Worked problems in binder design: a nanobody against a MoaD/ThiS family protein

The target is a bacterial protein of the MoaD/ThiS family, small sulfur carriers with a ubiquitin-like fold; the chain used here may be one domain of a longer protein.

Target sequence: MMARVEVQLPSVFTPIVAGRLAFALEAESLRAAWQALRRERPEVGLHLFDENGELRRHVLCFHNDRNSRWLQGGDAPLRDGDTLLFMQAVSGG

The binder is a nanobody, a single antibody domain that reaches its target mainly through three loops, CDR1, CDR2 and CDR3. Residues are numbered sequentially along each chain, not by an antibody scheme.

Starting nanobody: QVQLQESGGGLVQAGGSLRLSCAASGNVSSIYAMGWYRQAPGKEREFVAGILDGYTSYADSVKGRFTISRDNAKNTVYLQMNSLKPEDTAVYYCAAWLRLSLTRYWGQGTQVTVSS

Predicted starting complex, target first:
């Protein structure tokens, strides 16, 4: 079942998206949303995903308030109005 | 500071091929990704292809026809453009993204003109 969700990018993406850090996306599941991002926003996808379609080591994705890396099975169904928040972890002490 | 120099542009007939090169110099150790954009007259600059480690990404309009590759030892990215169409006519710009900021550095551009 396709859901309309809000994608939110971290501010470091401002130059790539001309300041449009939030946008709607339609997908059935979290993993399908990542694939749709790769198809529909290839410039954004370059900086979020690796060649296996996984998040890059320094990239986090929250489905609402839950870190995607903590999800059982690594996926979840989406509902209309859900938020996918991408964040970029920085290395440091 | 990073400098990018494109080469390989030119005039080619539809159906033909060109290979673009972009050599990076200066503080190249801070570059983590490179790519190509293009800008046709009267249009906005648009993403064509990018490469980061083993990941390649392409605009839909060029998938299957263009191939990006990178020689890290030479700090050079290439764009192999096959099956060229008049719609591919544009100034092609090399881009580099710096580690940690996603700030883009741009080359000077190289003209590609595809005649029918």
């Amino acid at each position: 079942m396709m859901a309309r969700v809000e994608v939110q990018l971290p501010s470091v993406f401002t130059p790539i998206v001309a300041g449009r850090l939030a946008f709607a996306l339609e997908a059935e599941s979290l993993r399908a949303a990542w694939q749709a991002l790769r198809r529909e926003r290839p410039e954004v996808g370059l900086h979020l995903f690796d060649e296996n379609g996984e998040l890059r080591r320094h990239v986090l994705c929250f489905h609402n308030d839950r870190n995607s890396r903590w999800l059982q099975g690594g996926d979840a169904p989406l509902r209309d109005g859900d938020t996918l928040l991408f964040m970029q972890a920085v290395s440091g002490g | 500071q990073v400098q990018l120099q494109e080469s390989g542009g030119g005039l080619v007939q539809a159906g033909g091929s060109l290979r673009l090169s972009c050599a990076a110099s200066g503080n190249v150790s801070s570059i983590y990704a490179m790519g190509w954009y293009r800008q046709a007259p009267g249009k906005e600059r648009e993403f064509v292809a990018g490469i980061l480690d083993g990941y390649t990404s392409y605009a839909d309009s060029v998938k299957g026809r263009f191939t990006i590759s990178r020689d890290n030892a030479k700090n050079t990215v290439y764009l192999q453009m096959n099956s060229l169409k008049p719609e591919d006519t544009a100034v092609y710009y090399c881009a580099a993204w710096l580690r940690l900021s996603l700030t883009r550095y741009w080359g000077q551009g190289t003209q590609v003109t595809v005649s029918s």

Every structure and every binding effect described here is computed; nothing has been measured at the bench.

In the starting model, all three loops and part of the framework meet the target. From CDR1, Tyr32 packs on target His47 and hydrogen-bonds to it. The framework residues Tyr37 and Phe47 lie against target Glu43, with Phe47 also touching Pro42. In CDR2, Leu52 packs on target Leu46 and Arg56, Asp53 forms a salt bridge with Arg56, Tyr55 spreads over a patch from Arg38 to Glu51, and Ser57 meets Pro42 and Leu46. In CDR3, Trp97 packs on Leu46 and His47, Leu102 sits among Val12, Phe13 and His47, and Arg104 packs on Ile16, pairs with Glu43 and hydrogen-bonds to the backbone of Pro15. Each problem below changes the incumbent, the best design so far, and asks what the model predicts.

1. Problem: Position 103 lies in CDR3, between Leu102 and Arg104. Would T103E help or hurt the interaction with the target? Solution: Help; binding is predicted to improve, and the variant becomes the incumbent. Thr103 has no steady contact with the target, whereas Glu103 packs on target Pro15. The longer side chain probably gains by reaching a surface that threonine leaves alone. The backbone hydrogen bond from Leu52 to target Arg56 disappears, a loss that evidently does not decide the prediction.

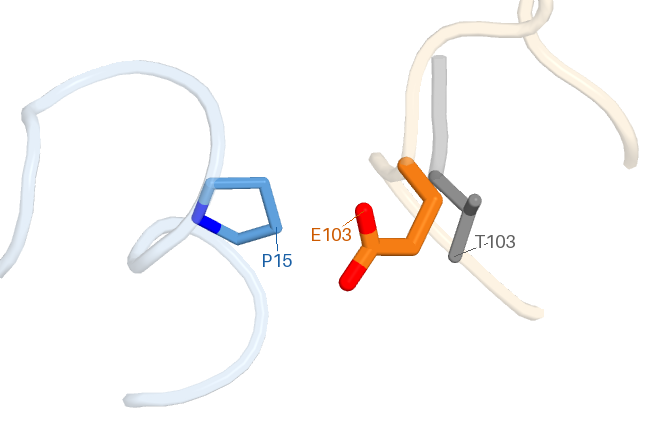
Close-up of T103E near target Pro15, with the old side chain in gray, the new one in orange and the target's residue in blue. The close-ups each come from a single predicted structure, whose polar contacts are dashed; the text counts only contacts that most of the models share.

2. Problem: Position 100 is also in CDR3. Would one anticipate the L100G variant to bind the target less well than the incumbent? Solution: No; better binding is predicted, and L100G is carried forward with T103E. Leu100 makes no steady contact with the target, and neither does Gly100. The swap removes a greasy side chain and leaves a more flexible residue, but the contacts do not show why that should help.

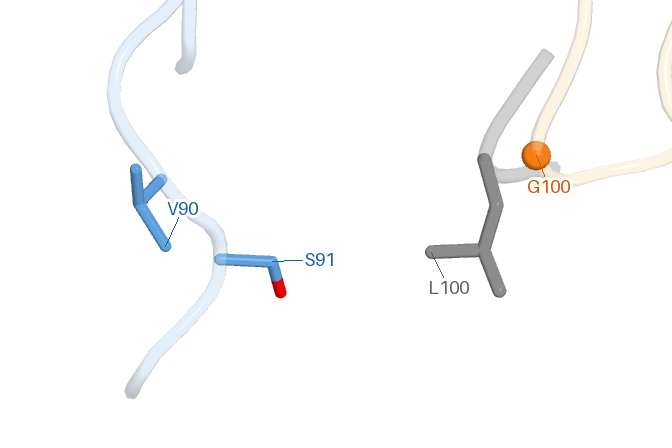
Close-up of L100G, with target residues Val90 and Ser91 drawn.

3. Problem: Position 57 is in CDR2. Describe how the S57A variant binds the target compared with the incumbent. Solution: It is predicted to bind about as well, so the incumbent stays. Ser57 hydrogen-bonds to the backbone of target Pro42 and packs on Pro42 and Leu46. Ala57 cannot make that side-chain hydrogen bond and keeps only the packing on Pro42. The small nonpolar contact that remains may be enough to offset the lost polar one.

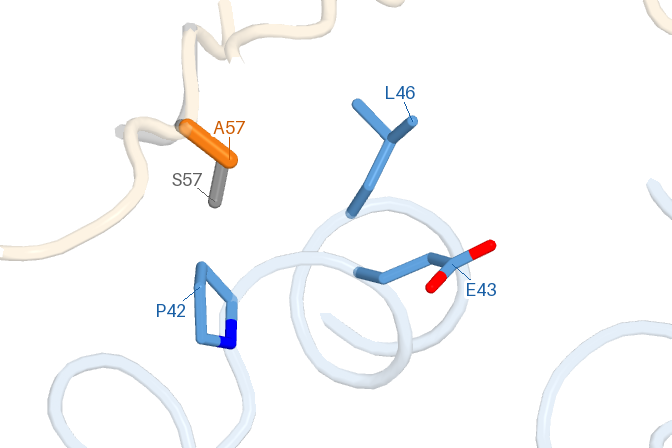
Close-up of S57A, with target residues Pro42, Glu43 and Leu46 drawn.

4. Problem: Position 32 is in CDR1. Would Y32T help or hurt the interaction with the target? Solution: Hurt, and by a large margin in the prediction; the incumbent stays. Tyr32 packs its ring on target His47 and hydrogen-bonds to it. With Thr32, the model no longer settles on a dependable placement of the binder, so no new contacts can be read. Threonine keeps a hydroxyl but is much shorter and has no aromatic ring, which probably costs the contact with His47.

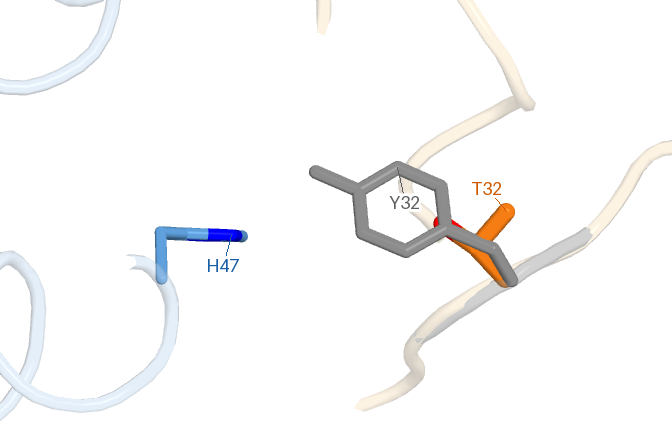
Close-up of Y32T, the variant laid onto the earlier design's pose, with target His47 drawn.

5. Problem: Position 102 is in CDR3. Would one anticipate the L102W variant to bind the target less well than the incumbent? Solution: Yes, it is predicted to bind far less well, and the swap is dropped. In the incumbent, Leu102 packs on target Val12, Phe13, Ile16 and His47. The Trp102 variant yields no trustworthy pose. Tryptophan is nonpolar enough for such surroundings, but it is much bulkier than leucine and may simply not fit.

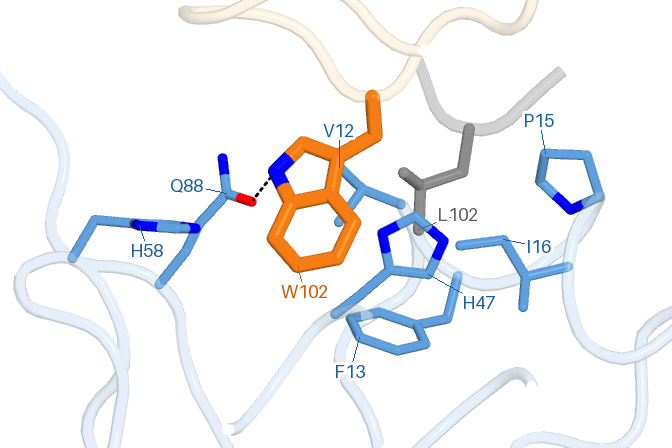
Close-up of L102W, with target residues Val12, Phe13, Pro15, Ile16, His47, His58 and Gln88 drawn.

6. Problem: Three neighbouring CDR2 residues change at once. Describe how the G54S + Y55T + T56K variant binds the target compared with the incumbent. Solution: It is predicted to bind more tightly, and all three swaps are carried forward. Gly54 only grazes target Glu51, while Ser54 hydrogen-bonds to it. Tyr55 covers Arg38, Gly45, Leu46, Phe49, Asp50 and Glu51 and hydrogen-bonds to Arg38. Thr55 packs on fewer residues, Leu46, Asp50 and Glu51, but hydrogen-bonds to Glu51, including its backbone, and to Arg56. Position 56 has no steady contact before or after, and the salt bridge from Asp53 to Arg56 is lost. The new polar contacts may outweigh the lost ones, but the three swaps came together, so none can be credited alone.

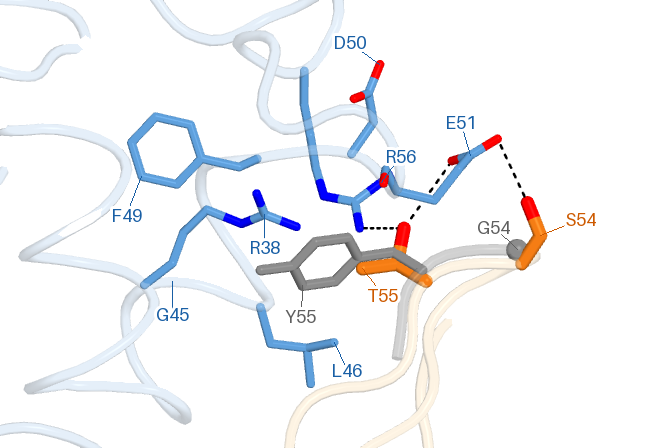
Close-up of Y55T and G54S, with target residues Arg38, Gly45, Leu46, Phe49, Asp50, Glu51 and Arg56 drawn.

7. Problem: Position 52 opens the CDR2 contact surface. Would L52S help or hurt the interaction with the target? Solution: Hurt, with a large predicted loss; the incumbent stays. Leu52 packs on target Leu46 and Arg56, but Ser52 makes only marginal contact with Leu46. Elsewhere, Thr55 loses its packing on Leu46 and its hydrogen bond to Arg56, and Glu103 comes away from Pro15. Serine is smaller and polar, so it probably cannot replace leucine's nonpolar packing.

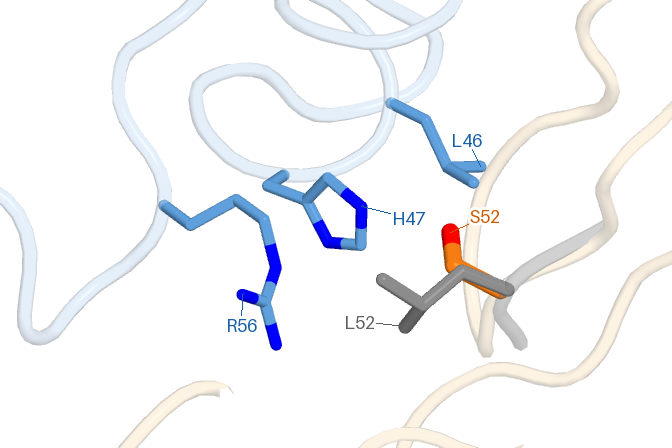
Close-up of L52S, with target residues Leu46, His47 and Arg56 drawn.

8. Problem: S57A returns, now on an incumbent with a changed CDR2. Would one anticipate this variant to bind the target less well than the incumbent? Solution: No, comparable binding is predicted, and the incumbent keeps Ser57. Ser57 hydrogen-bonds to the backbone of target Pro42 and packs on Leu46. Ala57 gives up the hydrogen bond but packs on both Pro42 and Leu46. As before, nonpolar contact seems able to stand in for the polar one.

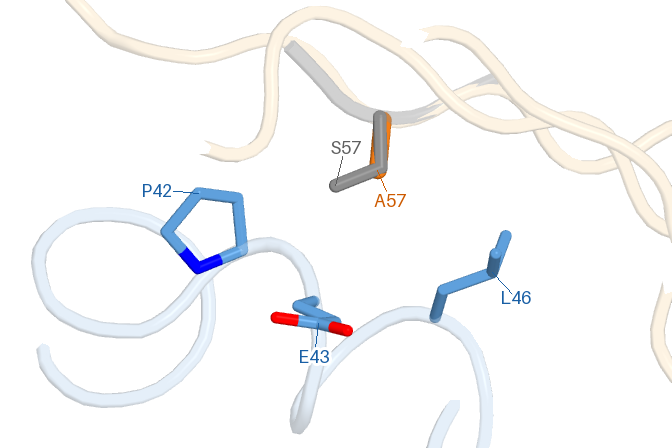
Close-up of S57A in the changed CDR2, with target residues Pro42, Glu43 and Leu46 drawn.

9. Problem: Position 98 is in CDR3, next to Trp97. Describe how the L98V variant binds the target compared with the incumbent. Solution: It is predicted to bind more weakly, so the swap is not kept. Neither Leu98 nor Val98 has a steady contact with the target. Valine is slightly smaller and branches closer to the backbone, which might alter how the loop packs within the binder, but the contacts leave the loss unexplained.

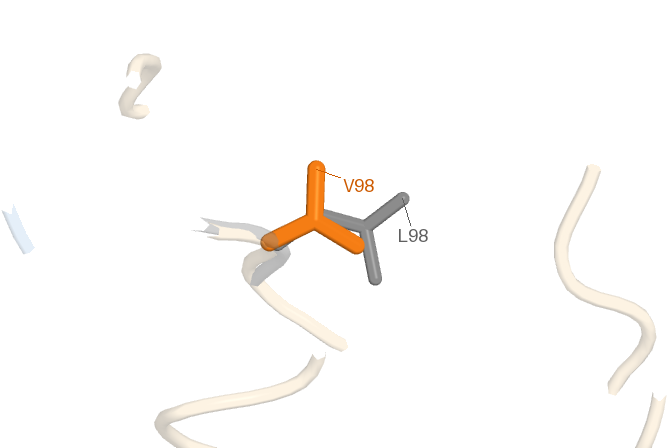
Close-up of L98V, with no target residue close enough to be drawn.

10. Problem: One swap falls in CDR1 and two in CDR3. Would Y32R + L102F + E103D help or hurt the interaction with the target? Solution: Hurt; the predicted loss is large, and the incumbent stays. Arg32 replaces Tyr32's packing and hydrogen bond at target His47 with a positive charge close to the like charge of target Arg56. Phe102 touches the same four residues as Leu102, and the shorter Asp103 hardly reaches Pro15. Repulsion at position 32 may contribute, but this combination cannot divide the loss among its three swaps.

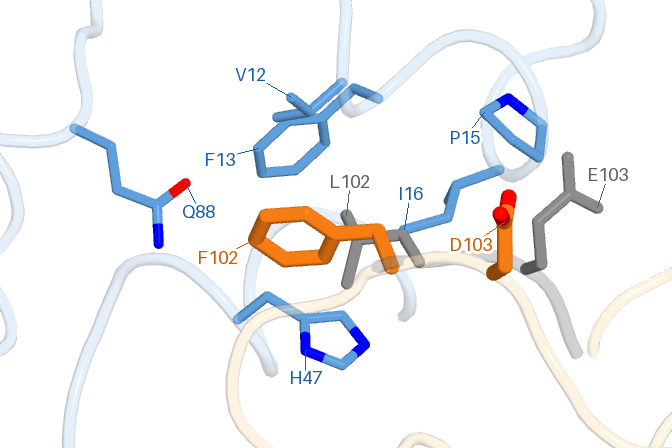
Close-up of L102F and E103D, with target residues Val12, Phe13, Pro15, Ile16, His47 and Gln88 drawn.

11. Problem: Now position 102 changes alone. Would one anticipate the L102F variant to bind the target less well than the incumbent? Solution: Yes, the model predicts a large drop in binding, so Leu102 remains. Phe102 still packs on target Val12, Phe13 and Ile16, but it touches Gln88 where leucine touched His47. Glu103 also loses Pro15, and Arg104 its packing on Ile16. Phenylalanine is nonpolar too, so its larger, flat ring is the likelier problem, perhaps by disturbing its neighbours.

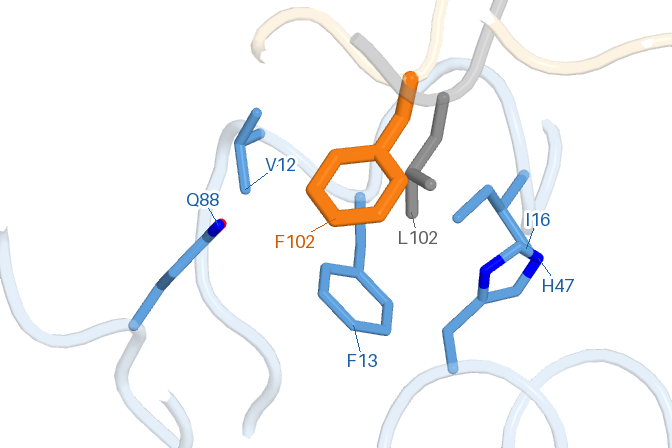
Close-up of L102F, with target residues Val12, Phe13, Ile16, His47 and Gln88 drawn.

12. Problem: Position 104 is near the end of CDR3. Describe how the R104V variant binds the target compared with the incumbent. Solution: It is predicted to bind far more weakly, and the swap is rejected. Arg104 forms a salt bridge with target Glu43, hydrogen-bonds to the backbone of Pro15 and packs on Ile16. The Val104 variant gives no reliable pose. Valine has neither the charge nor the polar group to replace the first two contacts, a likely reason for the loss.

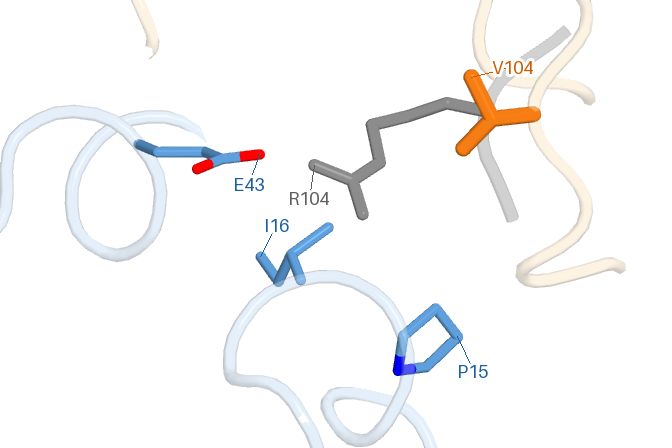
Close-up of R104V, the variant laid onto the earlier design's pose, with target residues Pro15, Ile16 and Glu43 drawn.

13. Problem: T55Y restores the original tyrosine in CDR2 while Ser54 and Lys56 stay. Would it help or hurt the interaction with the target? Solution: Neither, really; predicted binding is about the same, and the incumbent keeps Thr55. Thr55's hydrogen bonds to target Glu51 and Arg56 give way to Tyr55's hydrogen bond to Arg38 and packing on Arg38, Leu46, Asp50 and Glu51. Asp53 regains its salt bridge with Arg56, while Ser54 trades its hydrogen bond to Glu51 for packing. The two sets of contacts seem to balance, so Y55T alone probably does not account for the earlier gain of the triple swap.

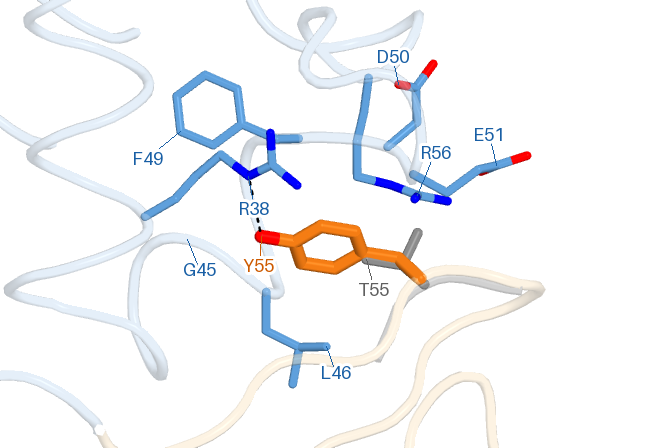
Close-up of T55Y, with target residues Arg38, Gly45, Leu46, Phe49, Asp50, Glu51 and Arg56 drawn.

14. Problem: Position 102 is tested with an acidic residue. Would one anticipate the L102E variant to bind the target less well than the incumbent? Solution: Yes, it is predicted to bind much less well, and the incumbent stays. Leu102 packs on target Val12, Phe13, Ile16 and His47, and with Glu102 no pose can be relied on. A negative charge is poorly suited to these largely nonpolar surroundings, which probably explains the loss.

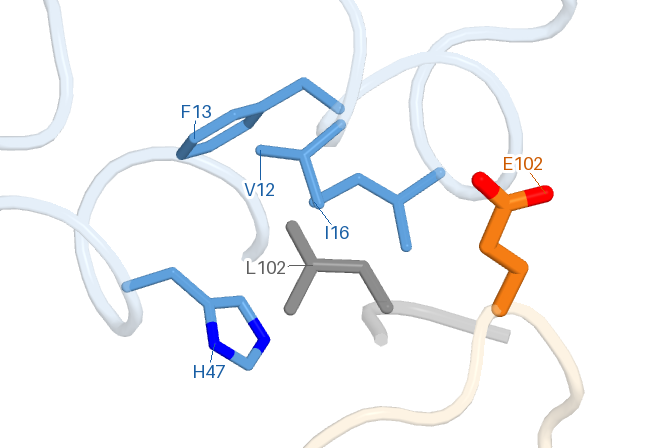
Close-up of L102E, the variant laid onto the earlier design's pose, with target residues Val12, Phe13, Ile16 and His47 drawn.

15. Problem: Position 57 now loses its side chain altogether. Describe how the S57G variant binds the target compared with the incumbent. Solution: It is predicted to bind more weakly, so Ser57 stays. Ser57's hydrogen bond to the backbone of target Pro42 is gone, and Gly57 makes only a faint contact with Leu46. Alanine also lacks the hydrogen bond yet holds its own here, so the missing packing is the likelier cause.

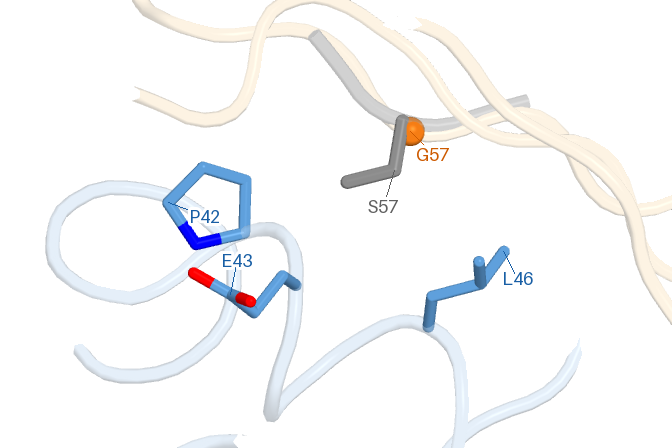
Close-up of S57G, with target residues Pro42, Glu43 and Leu46 drawn.

16. Problem: L102I exchanges leucine for an isomer of the same size. Would it help or hurt the interaction with the target? Solution: Hurt, with a large predicted loss; Leu102 is retained. Ile102 packs on the same target residues, Val12, Phe13, Ile16 and His47, so the contacts do not explain the result. Isoleucine branches nearer the backbone, and the site may be sensitive to that difference in shape.

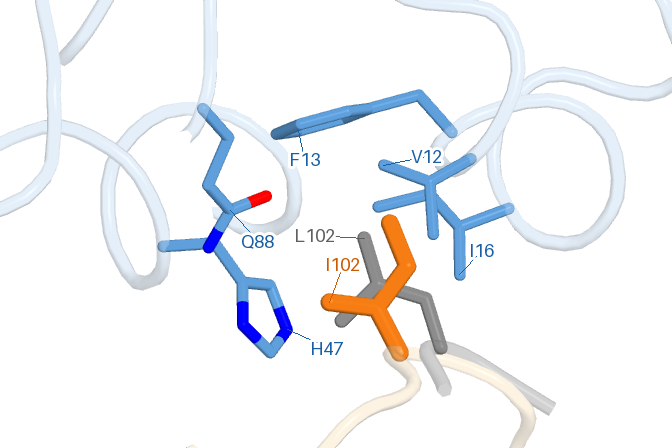
Close-up of L102I, with target residues Val12, Phe13, Ile16, His47 and Gln88 drawn.

The overall best is therefore the incumbent from problem 6, carrying T103E + L100G + G54S + Y55T + T56K. It is predicted to bind far better than the starting design.

Final nanobody: QVQLQESGGGLVQAGGSLRLSCAASGNVSSIYAMGWYRQAPGKEREFVAGILDSTKSYADSVKGRFTISRDNAKNTVYLQMNSLKPEDTAVYYCAAWLRGSLERYWGQGTQVTVSS

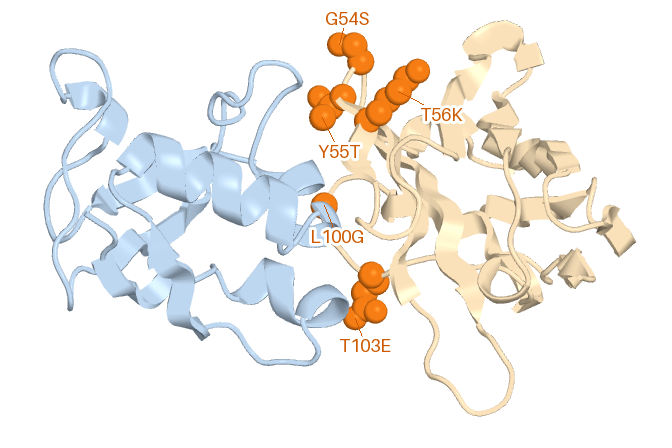
The whole final complex, with the target in pale blue, the binder in pale orange and the side chains that differ from the start as orange spheres.

What this target wants from a binder, as far as the predictions show, is a snug nonpolar core framed by well-placed polar contacts. They favor leucine at 102, against target Val12, Phe13, Ile16 and His47; larger, charged and even isomeric replacements all carry a large predicted cost. They favor leucine at 52 over small, polar serine, and tyrosine at 32, where threonine fails alone and arginine fails in combination. At 104 they favor arginine, which can pair with target Glu43; valine cannot.

Position 103 rewards glutamate over threonine, while aspartate was tried only alongside other swaps. Position 57 needs a small side chain, serine or alanine, rather than bare glycine. Position 55 accepts threonine or tyrosine in the final setting, and the predicted gain from changing 54, 55 and 56 together cannot be assigned to any one of them. Positions 98 and 100 matter without steady contact with the target: the predictions favor leucine over valine at 98 and glycine over leucine at 100, for reasons the contacts do not reveal. Tyr37, Phe47 and Trp97 also touch the target, but no swap tests them. Above all, the predictions advise against disturbing Leu102, or giving up the anchoring contacts of Tyr32, Leu52 and Arg104.